# A nanobody against a Streptomyces RidA family protein

The target, a RidA family protein from an unclassified Streptomyces: MSGGPVFTSGQGPLDPATNEMPADFAAQATRVLSNLVAVFEAAGSSKDRIVKCTCYLSDRKNFPEFNRVYREFFADCSPLPARTTVVAQLVREGVLVEIDAVAEV

The starting nanobody: EVQLVESGGGLVQPGGSLRLSCAASGRTFSKYFMGWFRQAPGQEREFVALIFPGGSVTDYSDSAKGRFTISRDNAKNTVYLQMNSLKPEDTGVYFCAADSSGTYRPDYWGQGTQVTVSS

This is the structural model for those sequences.
């Protein structure tokens, strides 16, 4: 039951089994969020226990679509995780979005 | 618990179209990510398409993108897969799936509907 929070490293949009990533933004954002949940589940947490996401977009033009994907992904959570979103040059070519997060256990 | 029943499969010629439907019953349908997966004989089940609970965000496998469209009607508890420009390699059993957390690892599966593409 009790334990300290779990912190992830930045999660990108690569499928961990195939190392492929989709080209379009909404698919990348979905895969990043899916990867985050998978990491937290392996650590004994869950999607509804995520409390903070720090989100890095490669281009501000993607922010409206990111908002839509994020809100719909967490639509069954109340409250949604707190979020900070910034624009940053991401280190891997082709990556449009990266997220690190914190969850309770 | 969610029960899923697929329909709309059949035999179709290459280049043809089919529309699959999946009727859901049980717990609140609108909370689930819904997806379609397929399995050819001797192969592992593979991802085809996913749609978010709200219906406006979708994802597709590379082989489905541009040819298949997933949609949902939350009032009817139904998810659809419109398959156009069908090819022989699309042959397989198509499964509807419900995924509570969006991890592409569904919690519930339907029984599947056969799609056969051949001349």
């Amino acid at each position: 039951m009790s334990g300290g929070p779990v912190f992830t490293s930045g999660q990108g949009p690569l499928d961990p089994a195939t190392n492929e990533m989709p080209a379009d933004f909404a698919a990348q954002a979905t895969r990043v969020l899916s990867n985050l949940v998978a990491v937290f589940e392996a650590a004994g947490s869950s999607k509804d226990r995520i409390v903070k996401c720090t989100c890095y977009l490669s281009d501000r033009k993607n922010f409206p679509e990111f908002n839509r994907v994020y809100r719909e992904f967490f639509a069954d959570c109340s409250p949604l995780p707190a979020r900070t979103t910034v624009v940053a040059q991401l280190v891997r070519e082709g990556v449009l979005v990266e997220i690190d997060a914190v969850a309770e256990v | 618990e969610v029960q899923l029943v697929e329909s709309g499969g059949g035999l179709v010629q290459p280049g043809g179209s089919l529309r699959l439907s999946c009727a859901a019953s049980g717990r609140t349908f609108s909370k689930y990510f819904m997806g379609w997966f397929r399995q050819a004989p001797g192969q592992e089940r593979e991802f085809v398409a996913l749609i978010f609970p709200g219906g406006s965000v979708t994802d597709y496998s590379d082989s489905a993108k541009g040819r298949f469209t997933i949609s949902r009607d939350n009032a009817k508890n139904t998810v659809y897969l419109q398959m156009n420009s069908l090819k022989p390699e699309d042959t397989g059993v198509y499964f509807c799936a419900a995924d509570s957390s969006g991890t592409y690892r569904p919690d519930y599966w339907g029984q599947g509907t056969q799609v056969t593409v051949s001349s």

The site lay across two helical stretches of the target, one presenting Thr30, Ser34, Val37 and Glu41, the other Arg68, Val69, Glu72 and Phe73. The nanobody met the first mainly through its CDR3 loop and the second through CDR1 and CDR2. All structures and effects on binding described here were computed, and none was measured.

Each candidate was compared with its parent sequence, the best design up to that point. Replaced residues always belong to the binder. Numbering is sequential along each chain and follows no antibody convention.

## 1. Thr103Arg/Tyr104Thr

In CDR3, Thr103 rested against the target's Val37, while Tyr104 lay along Thr30, Arg31 and Ser34 and hydrogen-bonded to Arg31. Thr103Arg/Tyr104Thr seemed to diminish predicted affinity sharply. No reliable bound structure emerged. Either a long cation beside a valine or the loss of a broad packing surface could have been responsible.

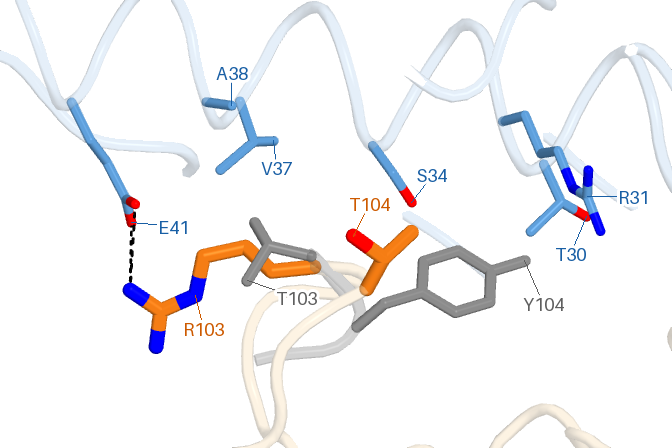
Thr103Arg/Tyr104Thr near the target's Arg31, Ser34 and Val37, with old side chains gray, new ones orange and target residues blue. Only one of the repeated predictions is pictured each time, with dashes for its possible hydrogen bonds; the text counts only contacts that most of the models share.

## 2. Tyr104Ser

This candidate changed only the tyrosine that covered the target's Thr30, Arg31 and Ser34. In the presence of Tyr104Ser, modelled binding appeared diminished, and the binder's placement became uncertain. Serine retained a hydroxyl but was probably too small and polar to cover this part of the helix.

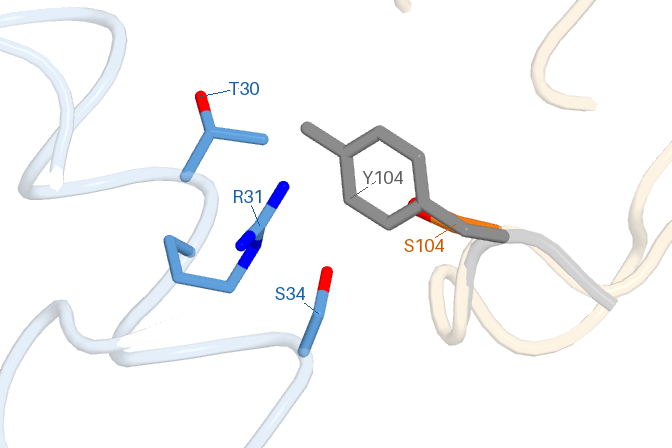
Tyr104Ser beside the target's Thr30, Arg31 and Ser34.

## 3. Phe33Ile

The binder's Phe33, in CDR1, packed against the target's Phe73. Carrying Phe33Ile, the binder was expected to attach far less firmly, and it could not be positioned with confidence. Isoleucine is also hydrophobic, so the result suggested that the reach or flat face of the ring mattered in meeting another aromatic residue.

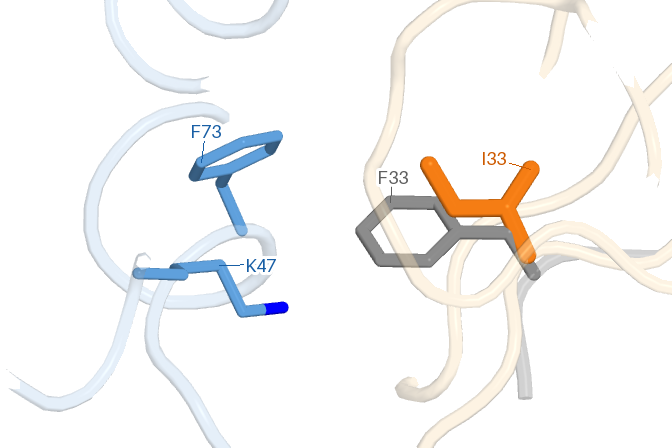
Phe33Ile with the target's Lys47 and Phe73.

## 4. Pro53Trp/Tyr104Glu

Pro53, in CDR2, only grazed the target's Glu72, whereas Tyr104 lay against Thr30, Arg31 and Ser34. Pro53Trp/Tyr104Glu seemed to cause a large fall in computed affinity, leaving no dependable model of the complex. Glutamate might in principle have paired with Arg31, but it offered little nonpolar surface, and tryptophan may have crowded CDR2. The two effects could not be separated.

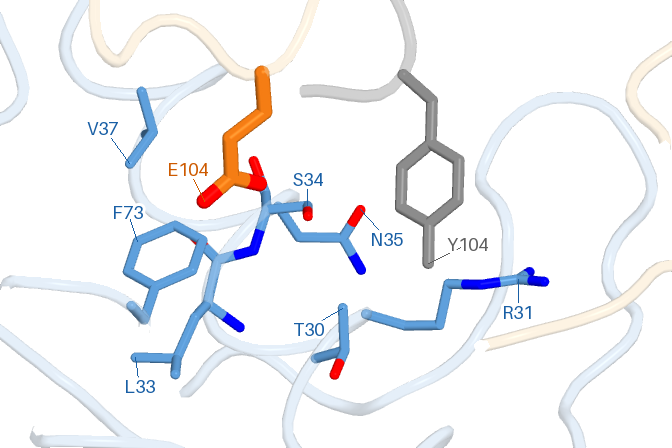
Tyr104Glu, laid onto the earlier design's pose, near the target's Thr30, Arg31 and Ser34.

## 5. Ser56Gly

Ser56, in CDR2, hydrogen-bonded to the target's Arg68 and Glu72 and also made a backbone hydrogen bond with Arg68. With Ser56Gly, predicted binding appeared essentially unaffected. Glycine formed backbone hydrogen bonds with both residues, which suggested that the main chain could hold this contact without the hydroxyl. With no clear gain, the parent sequence kept its serine.

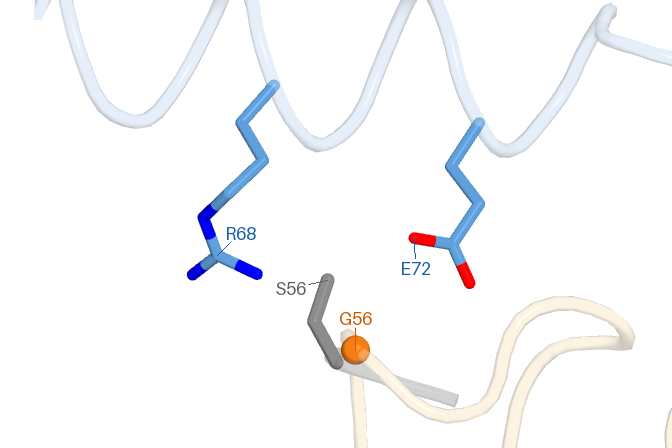
Ser56Gly next to the target's Arg68 and Glu72.

## 6. Phe52Gly/Arg105Lys

Phe52, in CDR2, bridged the two target helices by touching Thr30, Val69, Glu72 and Phe73. Arg105, in CDR3, formed a salt bridge with the target's Glu41. With Phe52Gly/Arg105Lys, the binder was predicted to attach much less firmly, and no credible pose was found. Lysine preserved the charge while glycine removed a whole side chain, making position 52 the likelier cause, although neither replacement was tested alone.

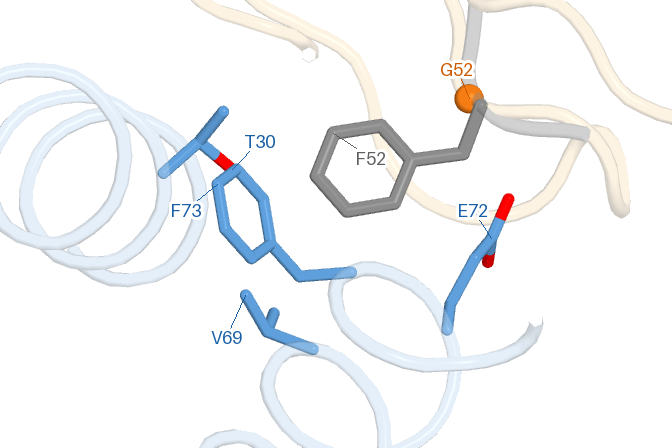
Phe52Gly among the target's Thr30, Val69, Glu72 and Phe73.

## 7. Ser56Gly/Ser101Leu

Ser56 hydrogen-bonded to the target's Arg68 and Glu72, while Ser101, in CDR3, made only glancing contact with Val37, Glu41, Lys47 and Phe73. Ser56Gly/Ser101Leu seemed to reduce modelled affinity greatly, and the binding geometry was unresolved. Because Ser56Gly alone had been neutral, suspicion fell on the leucine, which may have been too bulky or too nonpolar beside the charged Glu41 and Lys47.

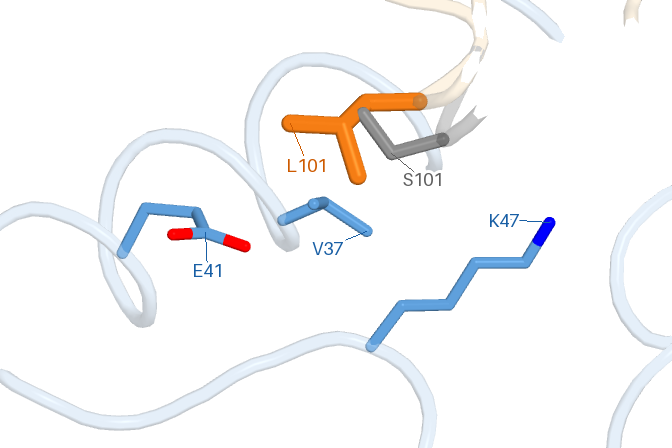
Ser101Leu with the target's Val37, Glu41 and Lys47.

## 8. Pro53Leu/Gly54Leu

These neighbours in CDR2 each merely brushed the target's Glu72. In the presence of Pro53Leu/Gly54Leu, predicted binding appeared enhanced, and the candidate became the parent sequence.

Leu53 packed against Ala75 and Asp76 in a target loop. Leu54 lay against Glu72 and Ala75 and made a backbone hydrogen bond to Glu72, as the binder's Gly55 and Ser56 now did too. The salt bridge between the binder's Arg105 and the target's Glu41 was lost. Added packing and a backbone better arranged around Glu72 probably outweighed that loss, but neither leucine could be credited separately.

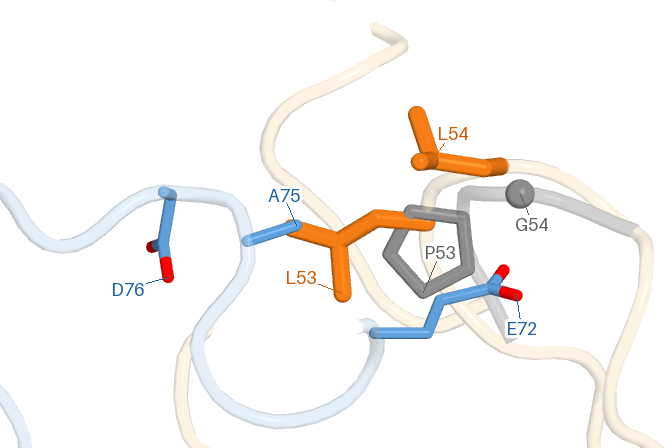
Pro53Leu/Gly54Leu beside the target's Glu72, Ala75 and Asp76.

## 9. Ser56Val

In the new parent sequence, Ser56 made backbone hydrogen bonds with the target's Arg68 and Glu72, and its side chain also bonded to Glu72. Carrying Ser56Val, the binder was expected to attach less firmly.

Valine kept only the backbone bond to Glu72. The binder's Val57 gained a similar bond, and its Asp62 moved away from the like-charged Glu20 of the target, but these changes did not compensate. Since glycine had been tolerated earlier, branched nonpolar bulk and the lost Arg68 bond were likelier explanations than the missing hydroxyl.

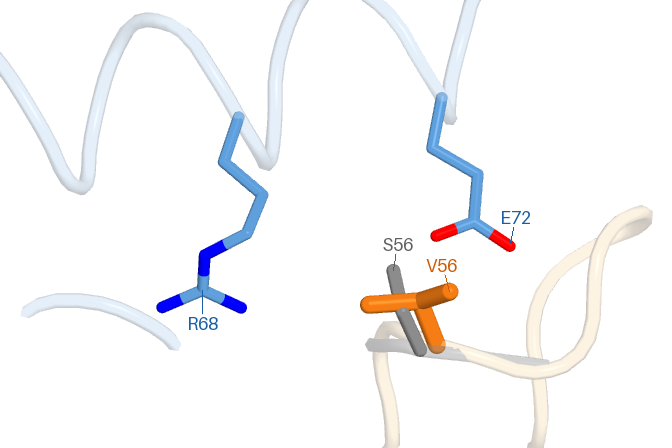
Ser56Val next to the target's Arg68 and Glu72.

## 10. Ser101Pro/Gly102Ala

In CDR3, Ser101 now hydrogen-bonded to the target's Glu41, and the backbone of Gly102 bonded to Ser34. Ser101Pro/Gly102Ala seemed to lower computed affinity steeply, with no trustworthy complex to inspect. Both replacements restrict backbone freedom, and proline also removes hydrogen-bond donors, so the loop may have lost the shape that fitted the helix.

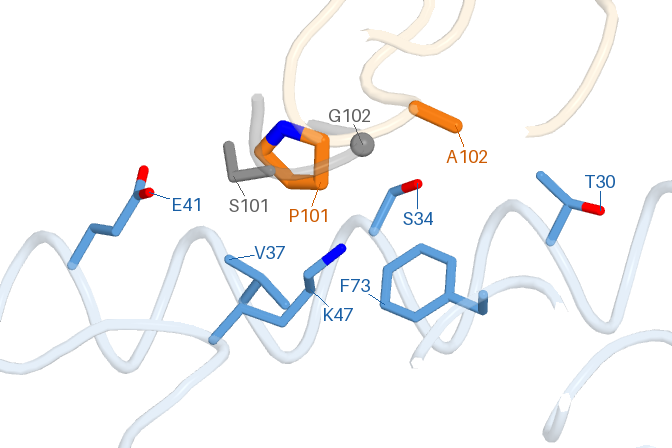
Ser101Pro/Gly102Ala near the target's Ser34, Val37 and Glu41.

## 11. Phe52Asp

Phe52 still sat among the target's Thr30, Val69, Glu72 and Phe73. With Phe52Asp, modelled binding appeared greatly diminished, and the binder found no well-defined position. Aspartate would have put a short, charged group on a largely nonpolar patch, close to the like charge of Glu72.

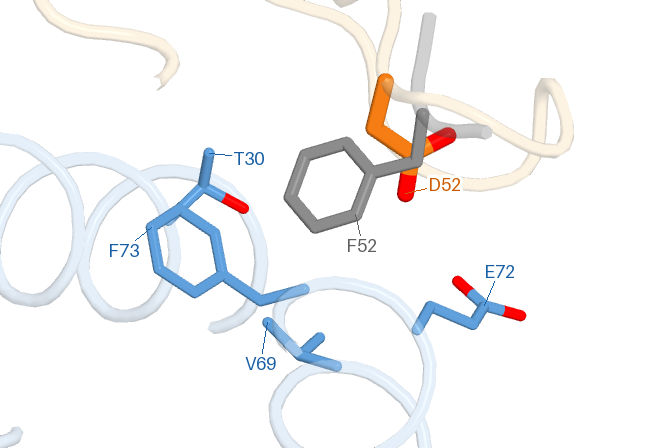
Phe52Asp among the target's Thr30, Val69, Glu72 and Phe73.

## 12. Phe52Asn/Gly102Arg

This candidate altered both the ring that touched the target's Thr30, Val69, Glu72 and Phe73 and the glycine whose backbone bonded to Ser34. Carrying Phe52Asn/Gly102Arg, the binder was predicted to attach far less firmly, and its orientation was uncertain. Asparagine, although uncharged, may have been too short and polar for the patch, while arginine may have lacked room against the helix.

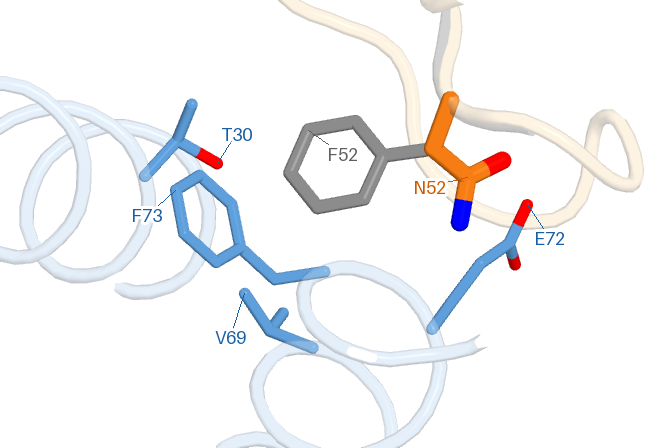
Phe52Asn, laid onto the earlier design's pose, with the target's Thr30, Val69, Glu72 and Phe73.

## 13. Phe52Asn/Tyr104Thr

Phe52 and Tyr104 both touched the target's Thr30, the former also reaching Val69, Glu72 and Phe73 and the latter Arg31 and Ser34. Phe52Asn/Tyr104Thr seemed to diminish predicted affinity severely, and no convincing arrangement emerged. Making both side chains small and polar probably removed much of the central packing, although the share of each remained unknown.

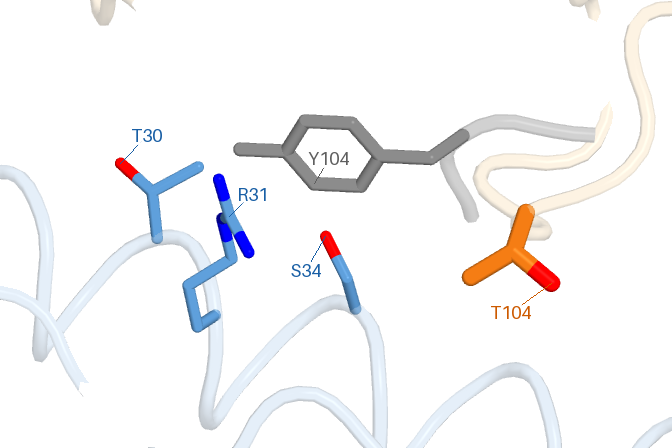
Tyr104Thr, laid onto the earlier design's pose, beside the target's Thr30, Arg31 and Ser34.

## 14. Gly55Arg

Gly55, in CDR2, made a backbone hydrogen bond to the target's Glu72. In the presence of Gly55Arg, computed binding appeared much weaker, and the complex could not be modelled reliably. Although arginine complements glutamate in charge, the turn may have needed a backbone conformation that favors glycine, or lacked space for a long side chain.

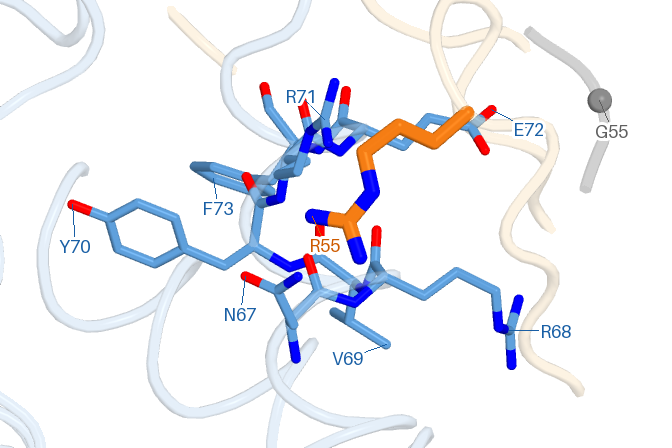
Gly55Arg, laid onto the earlier design's pose, along the target's residues Asn67 to Phe73.

## 15. Phe52Met

Here the ring packed against the target's Thr30, Val69, Glu72 and Phe73 gave way to a flexible thioether. Carrying Phe52Met, the binder was expected to attach with about equal firmness, and the parent sequence was retained.

Methionine kept these contacts except for Val69, and the binder's Arg105 regained its salt bridge with the target's Glu41. Set beside glycine, aspartate and asparagine, this suggested that the position needed hydrophobic bulk but not necessarily a ring.

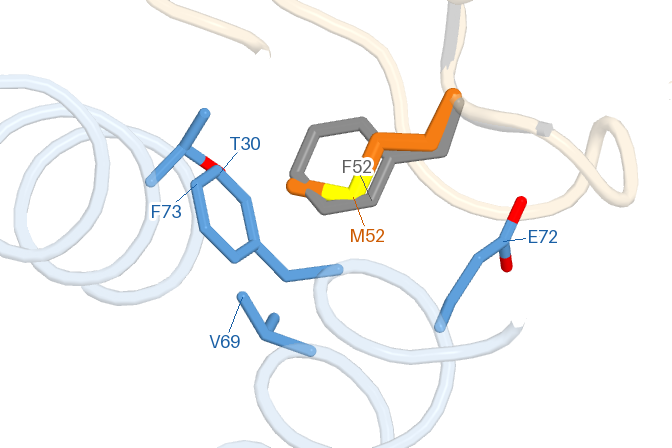
Phe52Met among the target's Thr30, Val69, Glu72 and Phe73.

## 16. Tyr104Leu

In this parent sequence, Tyr104 packed against the target's Thr30, Arg31 and Ser34. Tyr104Leu seemed to enhance predicted affinity greatly, and the replacement was kept.

Leucine itself touched only Ser34. Elsewhere, the binder's Leu53 and Val57 gained backbone hydrogen bonds to the target's Glu72, Asp59 packed against the target's Ala27, and Asp62 drew away from the target's Glu20, easing a like-charge contact. The CDR3 hydrogen bonds from Ser101 to Glu41 and from Gly102 to Ser34 were lost. The leucine's own contacts did not explain the gain. Possibly it let CDR2 settle more closely while retaining nonpolar bulk that serine, threonine and glutamate lacked.

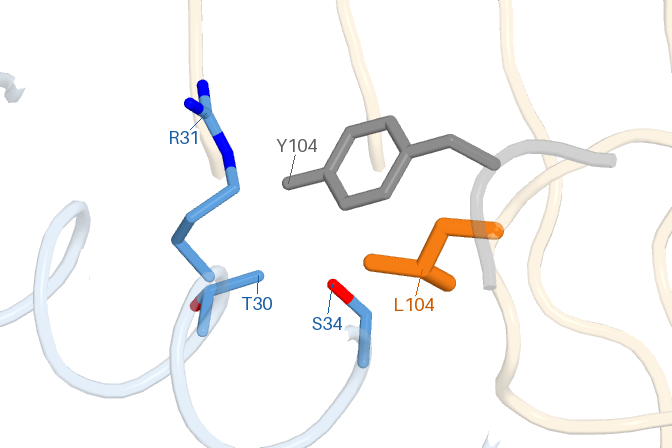
Tyr104Leu beside the target's Thr30, Arg31 and Ser34.

## The resulting design

The best design carried Pro53Leu/Gly54Leu/Tyr104Leu. It was predicted to bind far better than the starting nanobody, with a confidently modelled interface.

Its sequence: EVQLVESGGGLVQPGGSLRLSCAASGRTFSKYFMGWFRQAPGQEREFVALIFLLGSVTDYSDSAKGRFTISRDNAKNTVYLQMNSLKPEDTGVYFCAADSSGTLRPDYWGQGTQVTVSS

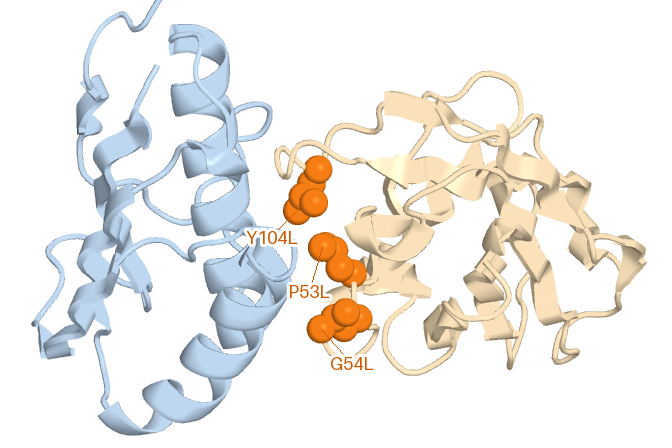
The whole final complex, with the target pale blue, the binder pale orange and side chains that differ from the start shown as orange spheres.

## What the target favored

The predictions favored a hydrophobic core bordered by backbone hydrogen bonds. The core comprised an aromatic ring at binder position 33, against the target's Phe73, and a large nonpolar residue, phenylalanine or methionine, at position 52 between the helices. The backbone of binder residues 53 to 57 gathered around the target's Glu72. This arrangement was best served by paired leucines at 53 and 54 reaching Ala75 and Asp76, glycine at 55, and a small residue at 56 beside Arg68.

In CDR3, the predictions favored leucine at 104, against the target's Ser34. Thr103 lay along Val37, Ala38 and Glu41, and positions 101 and 102 were best left small and flexible, although these three were changed only in combinations.

The computed outcomes argued against isoleucine at 33, small or polar replacements at 52 and 104, arginine at 55 and valine at 56. They also argued against relying on charge pairing, since the best design had no salt bridge to the target and rested on packing and hydrogen bonds.